# Redesigning an antibody Fv against a propanediol utilization protein

The surface covered here is a mixed one. Two neighboring strands offer small and polar residues along with an acid. A loop carries an exposed lysine, a short helix adds polar side chains and a second acid, and the loop after it contributes a greasy spot. An arginine from another helix lies at the edge. The target is the propanediol utilization protein from Bacteria, and the binder is an antibody Fv, a heavy and a light variable domain. No laboratory affinity measurement supports anything below: structures and binding outcomes alike were computed.

Target: MANALTIRIETTGVVRSGNSKAGNEYHMCEAFGHLPGIPYPQRFEYYAAKQNEILPAGHYECDITCRVKDDRLWFEVDPRQARRVASPAAAKAPVQAAS

Starting design: VH: EVKLEESGGGLVQPGGSMKLSCAASGFTFSEHQMDWVRQSPEKGLEWVAEIDPKDRGYAIHYAESVKGRFTVSRDDSKSSVYLQMNSLRAEDTGIYYCSGGDYRYWGQGTLVTVSA VL: QVVLTQSPGIMSASPGEKVTITCSASSSVVNMYWFQQKPGTSPKLWIYSTSKLASGVPARFRGSGSGTSYSLTISRMEAEDAATYYCQQTYYLPYTFGGGTKLEIK

Structure prediction before any mutation:
């Protein structure tokens, strides 16, 4: 396997689900990304078209795919390619839930 | 009117092969995932396989009990999904349904009987 | 794989009774489907995304739950509601169904 660009993310299992006008299910899933040069994890949402693409709460490493499109770099992560990783700090210190 | 119609079921000996077809109409077939689900008195409803639409790479998943023996495929130009079943076993006996539109649409089912 | 255990397996209810059918998952899932099936017919989508009613489903039906515990409730049983109800999860592969709950009218 060649060296790939990767990002570390933390997922919470919090999901906002809906259905499009055509009835297709969609999910917007909460995650926190560790971005280069930024000291704290940054909240974002990733899209899942199927429930089995929703990452269980945990720590993951995702490959970043890159391409040129309309003379611009585009970067994407694919949750289907996420690999669960261990984080000793996260395994010991549960996040306090907000409700 | 949405319509799914399975065909190709029947009687087959253990170790035999059979191909099921499901013809769809009344919705934009090429945009939807399609699933095969079977039902028997012993096991109830059992998910068998899924195949994604083209814009999701035609990704395929199988139930563990059929992996390596069954092959799902689709032909978007004919609005059809297929299930090739090889090395059939008695436990594969049941009614086979195709389903689409996030389970909104179901065919009538086709009976597969695997018996010596 | 995720095992869905439905309870009860069979029950009877009189017209107007409140009915609750449960579906317990062996691992936490995100959403639950429910299907209604009458003898000699294909399953019909009844509830999706845990709590949303499929097209044509009467408002007396309600779905609820999260994690490992899900339910289908009928506020007032009617004769036409007699059927077998199945839950299904699609969060973990392989997708799995519950064993079904046969609901009979008294």
């Amino acid at each position: 396997m060649a060296n790939a660009l990767t990002i570390r993310i933390e997922t919470t299992g919090v999901v906002r689900s809906g259905n499009s006008k055509a009835g297709n299910e969609y999910h917007m899933c909460e995650a926190f990304g560790h971005l280069p040069g930024i000291p704290y994890p940054q909240r974002f949402e990733y899209y899942a078209a199927k429930q089995n693409e929703i990452l269980p709460a945990g720590h993951y490493e995702c490959d970043i795919t890159c391409r040129v499109k309309d003379d611009r770099l585009w970067f994407e992560v694919d949750p289907r390619q996420a690999r669960r990783v261990a984080s000793p700090a996260a395994a010991k210190a549960p996040v306090q839930a907000a409700s | 009117e949405v319509k799914l119609e399975e065909s190709g079921g029947g009687l087959v000996q253990p170790g035999g092969s059979m191909k099921l077809s499901c013809a769809a109409s009344g919705f934009t077939f090429s945009e939807h995932q399609m699933d095969w689900v079977r039902q028997s008195p012993e096991k109830g409803l059992e998910w068998v396989a899924e195949i994604d639409p083209k814009d999701r790479g035609y990704a395929i998943h199988y139930a563990e009990s059929v992996k390596g023996r069954f092959t799902v495929s689709r032909d978007d130009s004919k609005s059809s999904v297929y299930l090739q079943m090889n090395s059939l076993r008695a436990e594969d006996t049941g009614i086979y349904y195709c389903s689409g539109g996030d389970y909104r649409y179901w065919g009538q089912g086709t009976l597969v009987t695997v018996s010596a | 794989q995720v095992v869905l255990t439905q309870s009860p397996g069979i029950m009877s209810a009189s017209p107007g009774e409140k009915v609750t059918i449960t579906c317990s998952a062996s691992s936490s899932v995100v959403n639950m489907y429910w299907f209604q099936q009458k003898p000699g017919t294909s399953p019909k989508l009844w509830i999706y995304s845990t709590s949303k009613l499929a097209s044509g489903v009467p408002a007396r039906f309600r779905g609820s739950g999260s994690g490992t515990s899900y339910s289908l409730t009928i506020s007032r049983m009617e004769a036409e509601d007699a059927a077998t109800y199945y839950c299904q999860q699609t969060y973990y592969l392989p997708y799995t169904f519950g064993g079904g709950t046969k609901l009979e009218i008294k």

Binder residues carry the prefix H: or L: for heavy or light chain, and residues without a prefix belong to the target. Numbers simply count along each chain. In the starting model, H:E50 and H:D52 formed salt bridges with K50, and H:R56 formed one with E53. The third heavy-chain loop lay near G23 and E25, while the light chain covered S17, N19 and the stretch from Q51 to I54. Each mutant below was compared with the working design, the best one so far.

1. The first mutant carried two changes: R to K at position H:56, in CDR-H2, and Y to E at position L:91, in CDR-L3. Predicted binding was reduced, and the starting design remained the working design. H:R56 had paired with E53, and L:Y91 had packed on Q51 and I54 while hydrogen-bonding to the backbone of I54. The mutant's pose was too uncertain to read new contacts. One likely reason is that E put a charge against greasy I54, though the two changes were not separated.

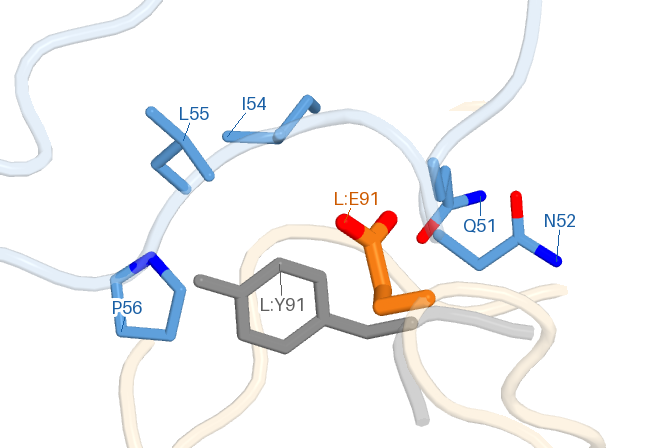
Y to E at position L:91, laid onto the starting design's pose, with the old side chain in gray, the new one in orange and target residues Q51, N52, I54, L55 and P56 in blue. In every panel, a dashed line is a polar contact in that particular model; only those that persist from model to model count as bonds in the text.

2. The next mutant combined D to N at position H:102, in CDR-H3, with Y to L at positions L:48, in the framework, and L:91. It underperformed the working design in silico and was set aside. H:D102 had hydrogen-bonded to the backbone of E25 despite the like charge of that residue, L:Y48 had packed on N19, and L:Y91 had held Q51 and I54. The model gave no trustworthy replacement contacts. L has neither an aromatic ring nor a hydroxyl, which may have weakened both light-chain sites.

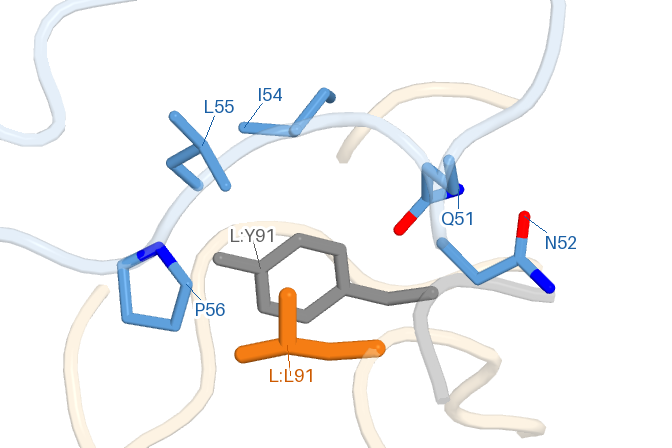
Y to L at position L:91, beside target residues Q51, N52, I54, L55 and P56.

3. This mutant paired G to I at position H:101, in CDR-H3, with Y to F at position L:91. The modelled interface improved greatly, and both changes were carried forward. H:G101 had made no steady contact, whereas H:I101 packed on G23. L:F91 packed on I54 and P56, giving up the hydrogen bond Y had made to the backbone of I54. Nearby, H:D102 switched its hydrogen bond from the backbone of E25 to N19, and H:R104 lost its bonds to the backbones of A22 and G23. The added greasy contact may have outweighed those losses, but the model cannot say which change mattered more.

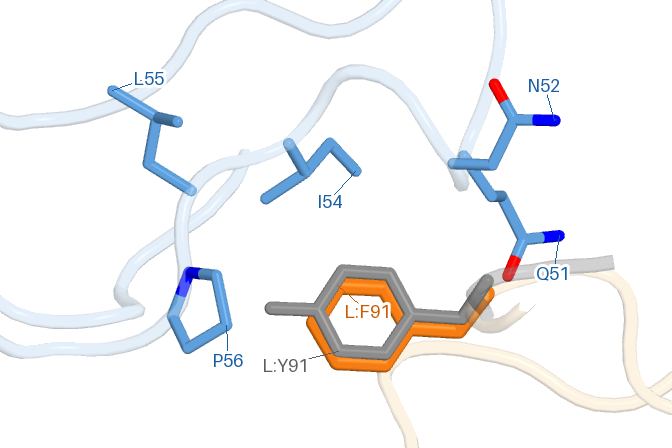
Y to F at position L:91, beside target residues Q51, N52, I54, L55 and P56.

4. Three changes came next: D to S at position H:102, N to Y at position L:31, in CDR-L1, and Y to Q at position L:48. Predicted binding was improved, and the mutant became the working design. H:S102 hydrogen-bonded to the backbone of E25 and packed on that residue, where D had sat close to its like charge. L:Y31 kept the hydrogen bond to S17 and packed on S17, H27 and Q51, while L:Q48 hydrogen-bonded to N19. L:V30 lost its packing on V15 and I54. Relief of repulsion at E25 may have helped, although the three changes were tested only together.

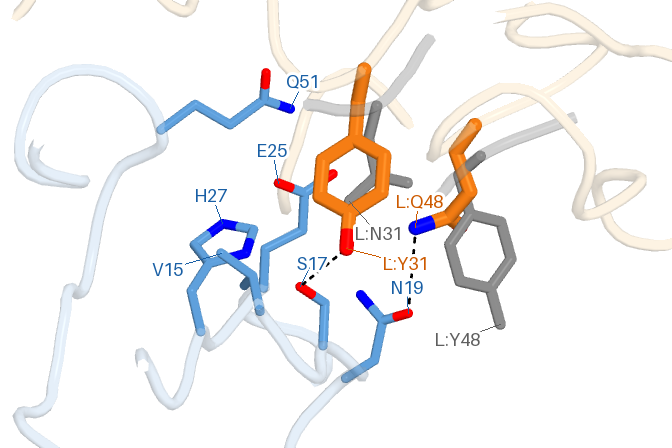
N to Y at position L:31 and Y to Q at position L:48, beside target residues V15, S17, N19, E25, H27 and Q51.

5. This mutant carried R to S at position H:104, in CDR-H3, Y to H at position L:33, in CDR-L1, and T to N at position L:90, in CDR-L3. It brought a large predicted loss, so the working design stood. H:R104 had hydrogen-bonded to the backbone of G23, L:Y33 had bonded to and packed on E25, and L:T90 had bonded to Q51. No reliable pose showed what replaced them. S is much shorter than R and may not have reached G23.

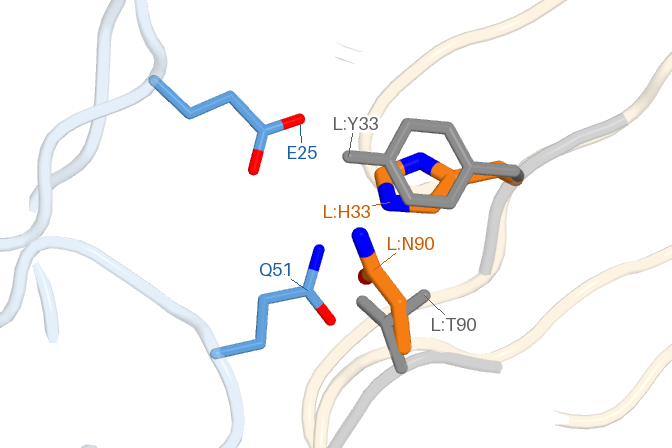
T to N at position L:90 and Y to H at position L:33, laid onto the working design's pose, beside target residues E25 and Q51.

6. Here the changes were Q to T at position H:33, in CDR-H1, R to S at position H:56, and S to D at position L:49, in CDR-L2. Predicted binding was sharply reduced, and none was kept. H:Q33 and L:S49 had made only marginal contact, with K50 and E25 respectively. H:R56 had done more, packing on A49 and pairing with E53, even with K50 and R80 close by. Uncharged S cannot form that salt bridge, a plausible part of the loss.

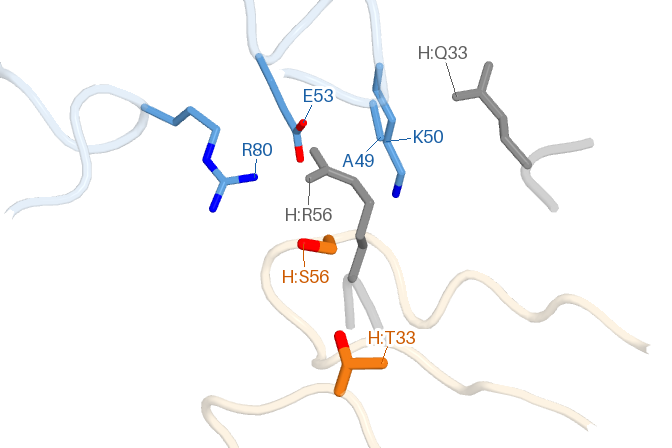
R to S at position H:56 and Q to T at position H:33, beside target residues A49, K50, E53 and R80.

7. The mutant with R to L at position H:56, S to A at position H:102 and Y to G at position L:95, in CDR-L3, came next. The modelled interface deteriorated badly, leaving the working design in place. Before the changes, H:R56 had paired with E53, H:S102 had hydrogen-bonded to the backbone of E25, and L:Y95 had hydrogen-bonded to N52. All three replacements lack the polar group their predecessors used, which probably cost contacts, but the uncertain pose does not show how the loss was shared.

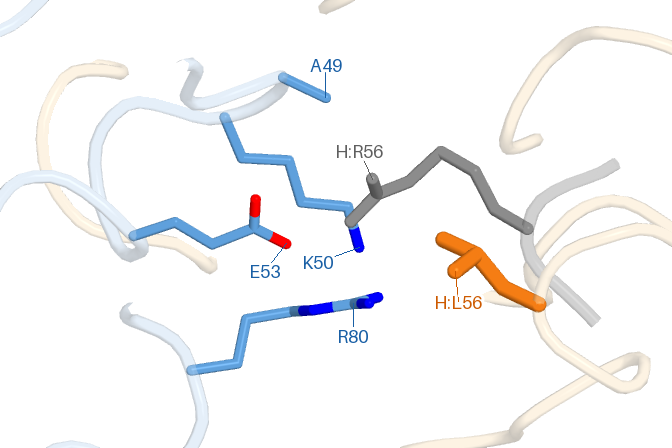
R to L at position H:56, laid onto the working design's pose, beside target residues A49, K50, E53 and R80.

8. Two changes were made in this mutant, Q to K at position H:33 and S to N at position L:51, in CDR-L2. A large predicted loss followed, and the working design was unchanged. The earlier contacts do not explain it: H:Q33 had only grazed K50, and L:S51 had made no steady contact at all. Nor did the mutant settle into a pose that could be trusted.

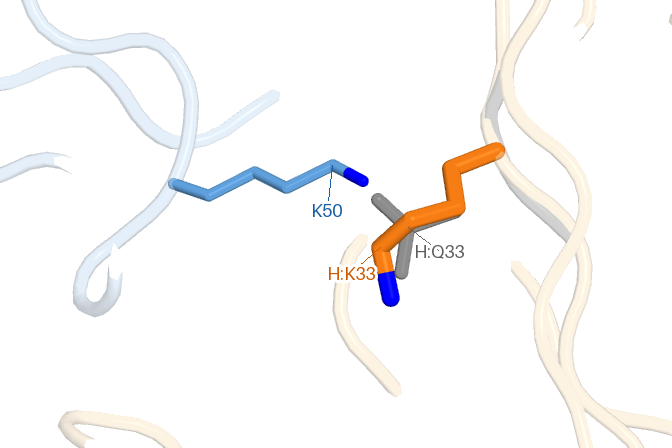
Q to K at position H:33, laid onto the working design's pose, beside target residue K50.

9. R to K at position H:56 appeared again, now with F to L at position L:91 and Y to N at position L:92, both in CDR-L3. This mutant greatly underperformed in silico and was not kept. L:F91 had packed on I54, L:Y92 had touched nothing steadily, and H:R56 had held E53 and A49. Since K keeps the positive charge, loss of charge cannot be the answer at H:56. Losing the aromatic ring at L:91 is one possibility, but no dependable pose confirms it.

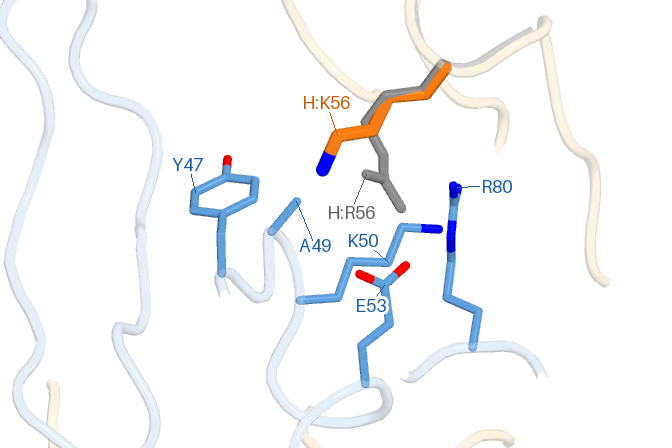
R to K at position H:56, laid onto the working design's pose, beside target residues Y47, A49, K50, E53 and R80.

10. This mutant combined E to L at position H:31, in CDR-H1, R to E at position H:104, and F to V at position L:91. Predicted binding fell steeply, and the working design stayed. H:E31 had used its backbone to hydrogen-bond to N24, so its side chain was not the source of that contact. H:R104 had reached the backbone of G23, and L:F91 had packed on I54. Swapping a positive for a negative charge at H:104, on a surface that includes E25, may have hurt. The new contacts could not be resolved.

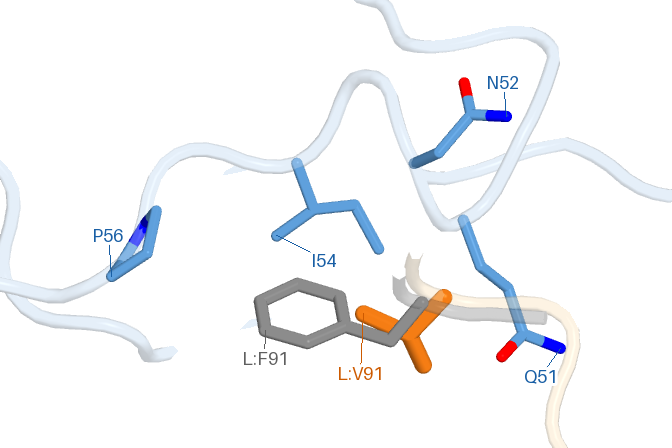
F to V at position L:91, laid onto the working design's pose, beside target residues Q51, N52, I54 and P56.

11. The changes here were R to K at position H:56, S to Y at position H:102 and Y to L at position L:95. The result was a severe predicted loss, and nothing was carried forward. H:R56 had paired with E53, H:S102 had sat against E25, and L:Y95 had hydrogen-bonded to N52. L cannot make a side-chain hydrogen bond, so the N52 contact was probably lost. How much the other two changes contributed is unknown.

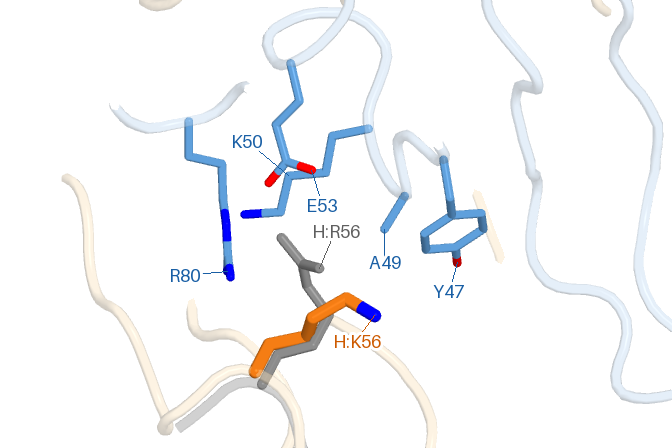
R to K at position H:56, laid onto the working design's pose, beside target residues Y47, A49, K50, E53 and R80.

12. I to L at position H:101 was joined by F to Y at position L:91, which restored the starting residue there. Predicted binding was much reduced, and the working design held. H:I101 had packed on G23 and L:F91 on I54. Both changes are chemically mild, and the contacts do not account for so large a loss.

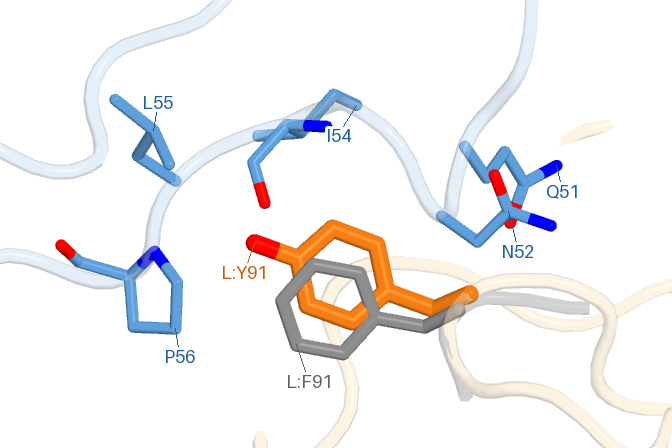
F to Y at position L:91, laid onto the working design's pose, beside target residues Q51, N52, I54, L55 and P56.

13. E to T at position H:31, D to W at position H:52, in CDR-H2, and T to I at position L:90 made up this mutant. The modelled interface deteriorated strongly, so the working design was retained. H:D52 had formed a salt bridge with K50, and L:T90 had hydrogen-bonded to Q51. H:E31 had contributed a backbone bond to N24. W carries no charge to pair with K50, a likely cost, though not one isolated from the other changes.

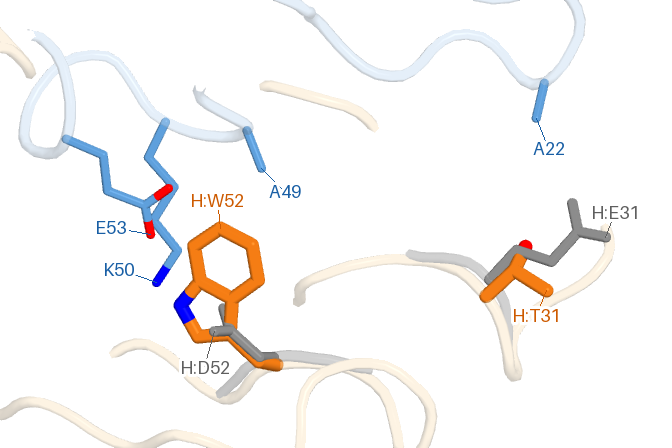
D to W at position H:52 and E to T at position H:31, laid onto the working design's pose, beside target residues A22, A49, K50 and E53.

14. In this mutant, H became F at position H:32, in CDR-H1, S became D at position H:102, and Y became L at position L:33. It showed a heavy predicted loss and was dropped. H:H32 had packed on A22 and hydrogen-bonded to N24, while H:S102 and L:Y33 had both hydrogen-bonded at E25. F and L cannot replace those side-chain hydrogen bonds, which may explain part of the result. No clear pose was available to test this.

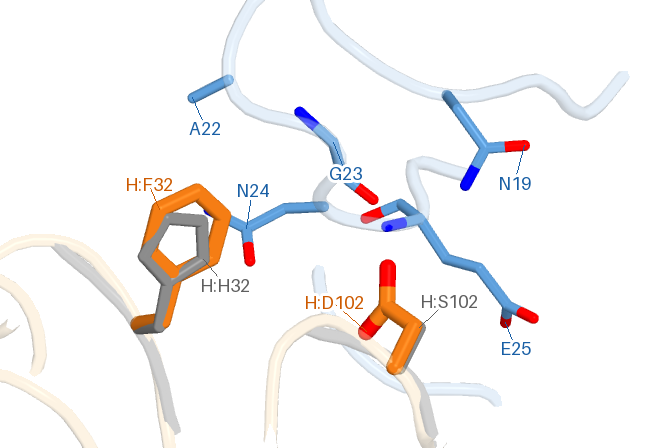
S to D at position H:102 and H to F at position H:32, laid onto the working design's pose, beside target residues N19, A22, G23, N24 and E25.

15. This mutant had E to N at position H:31, Q to K at position H:33 and Y to G at position L:92. It outperformed the working design in silico, and all three changes were kept. H:N31 preserved the backbone hydrogen bond to N24, and H:K33 packed on K50. L:G92, like Y before it, made no steady contact. Elsewhere, L:V30 regained I54 and L:Y95 packed on N52, while L:Y33 lost its packing on E25. The acids H:E50 and H:D52 may have eased the like charges of H:K33 and K50. The same K had appeared in a losing mutant beside L:N51, so its effect seems to depend on its companions.

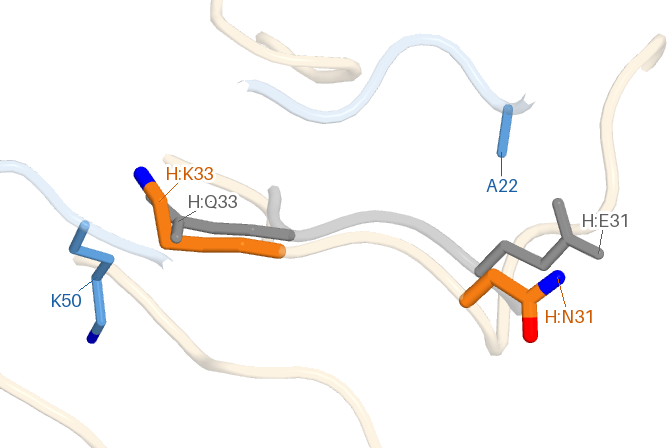
E to N at position H:31 and Q to K at position H:33, beside target residues A22 and K50.

That last mutant was the best overall, with predicted binding far better than the starting design's. Its modelled interface is only moderately confident.

Final design: VH: EVKLEESGGGLVQPGGSMKLSCAASGFTFSNHKMDWVRQSPEKGLEWVAEIDPKDRGYAIHYAESVKGRFTVSRDDSKSSVYLQMNSLRAEDTGIYYCSGISYRYWGQGTLVTVSA VL: QVVLTQSPGIMSASPGEKVTITCSASSSVVYMYWFQQKPGTSPKLWIQSTSKLASGVPARFRGSGSGTSYSLTISRMEAEDAATYYCQQTFGLPYTFGGGTKLEIK

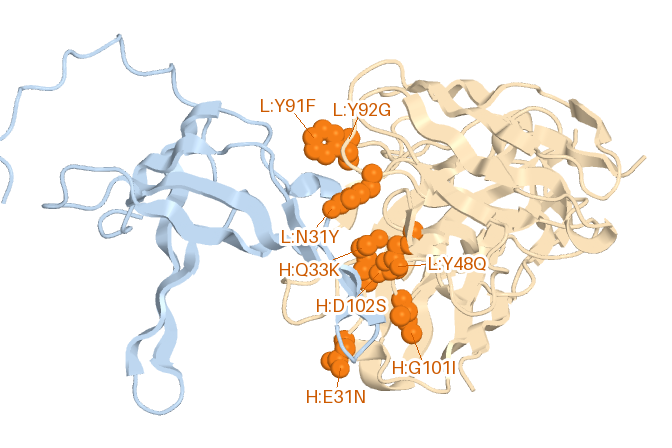
The whole final complex, target in pale blue and binder in pale orange, with side chains that differ from the start shown as orange spheres.

What does this target want from a binder? Around K50, the predictions favor acids at H:50 and H:52. The first was never varied, and the second was lost only in a mutant with other changes. At H:56 they favor R, which pairs with E53 and packs on A49. K, S and L all accompanied losses, so positive charge alone may not be enough.

Near G23 and E25, the predictions favor greasy I at H:101, small polar S at H:102 and long, positive R at H:104. D at H:102 was tolerated early on, but N, A, Y and a return to D all came with losses. At H:32, H serves A22 and N24.

On the light chain, F at L:91 suits the greasy patch of I54 and P56. E, L, V and Y were each part of a weaker mutant, though Y had worked in the starting design. Y at L:31 and Q at L:48 suit the polar strand around S17 and N19, while Y at L:33, T at L:90 and Y at L:95 supply hydrogen bonds to E25, Q51 and N52.

The changes to avoid, then, are those that remove the charge facing K50 or E53, place an acid against E25 or I54, or trim the polar and aromatic light-chain contacts. Because every mutant combined changes, these are leanings rather than proven rules for single positions.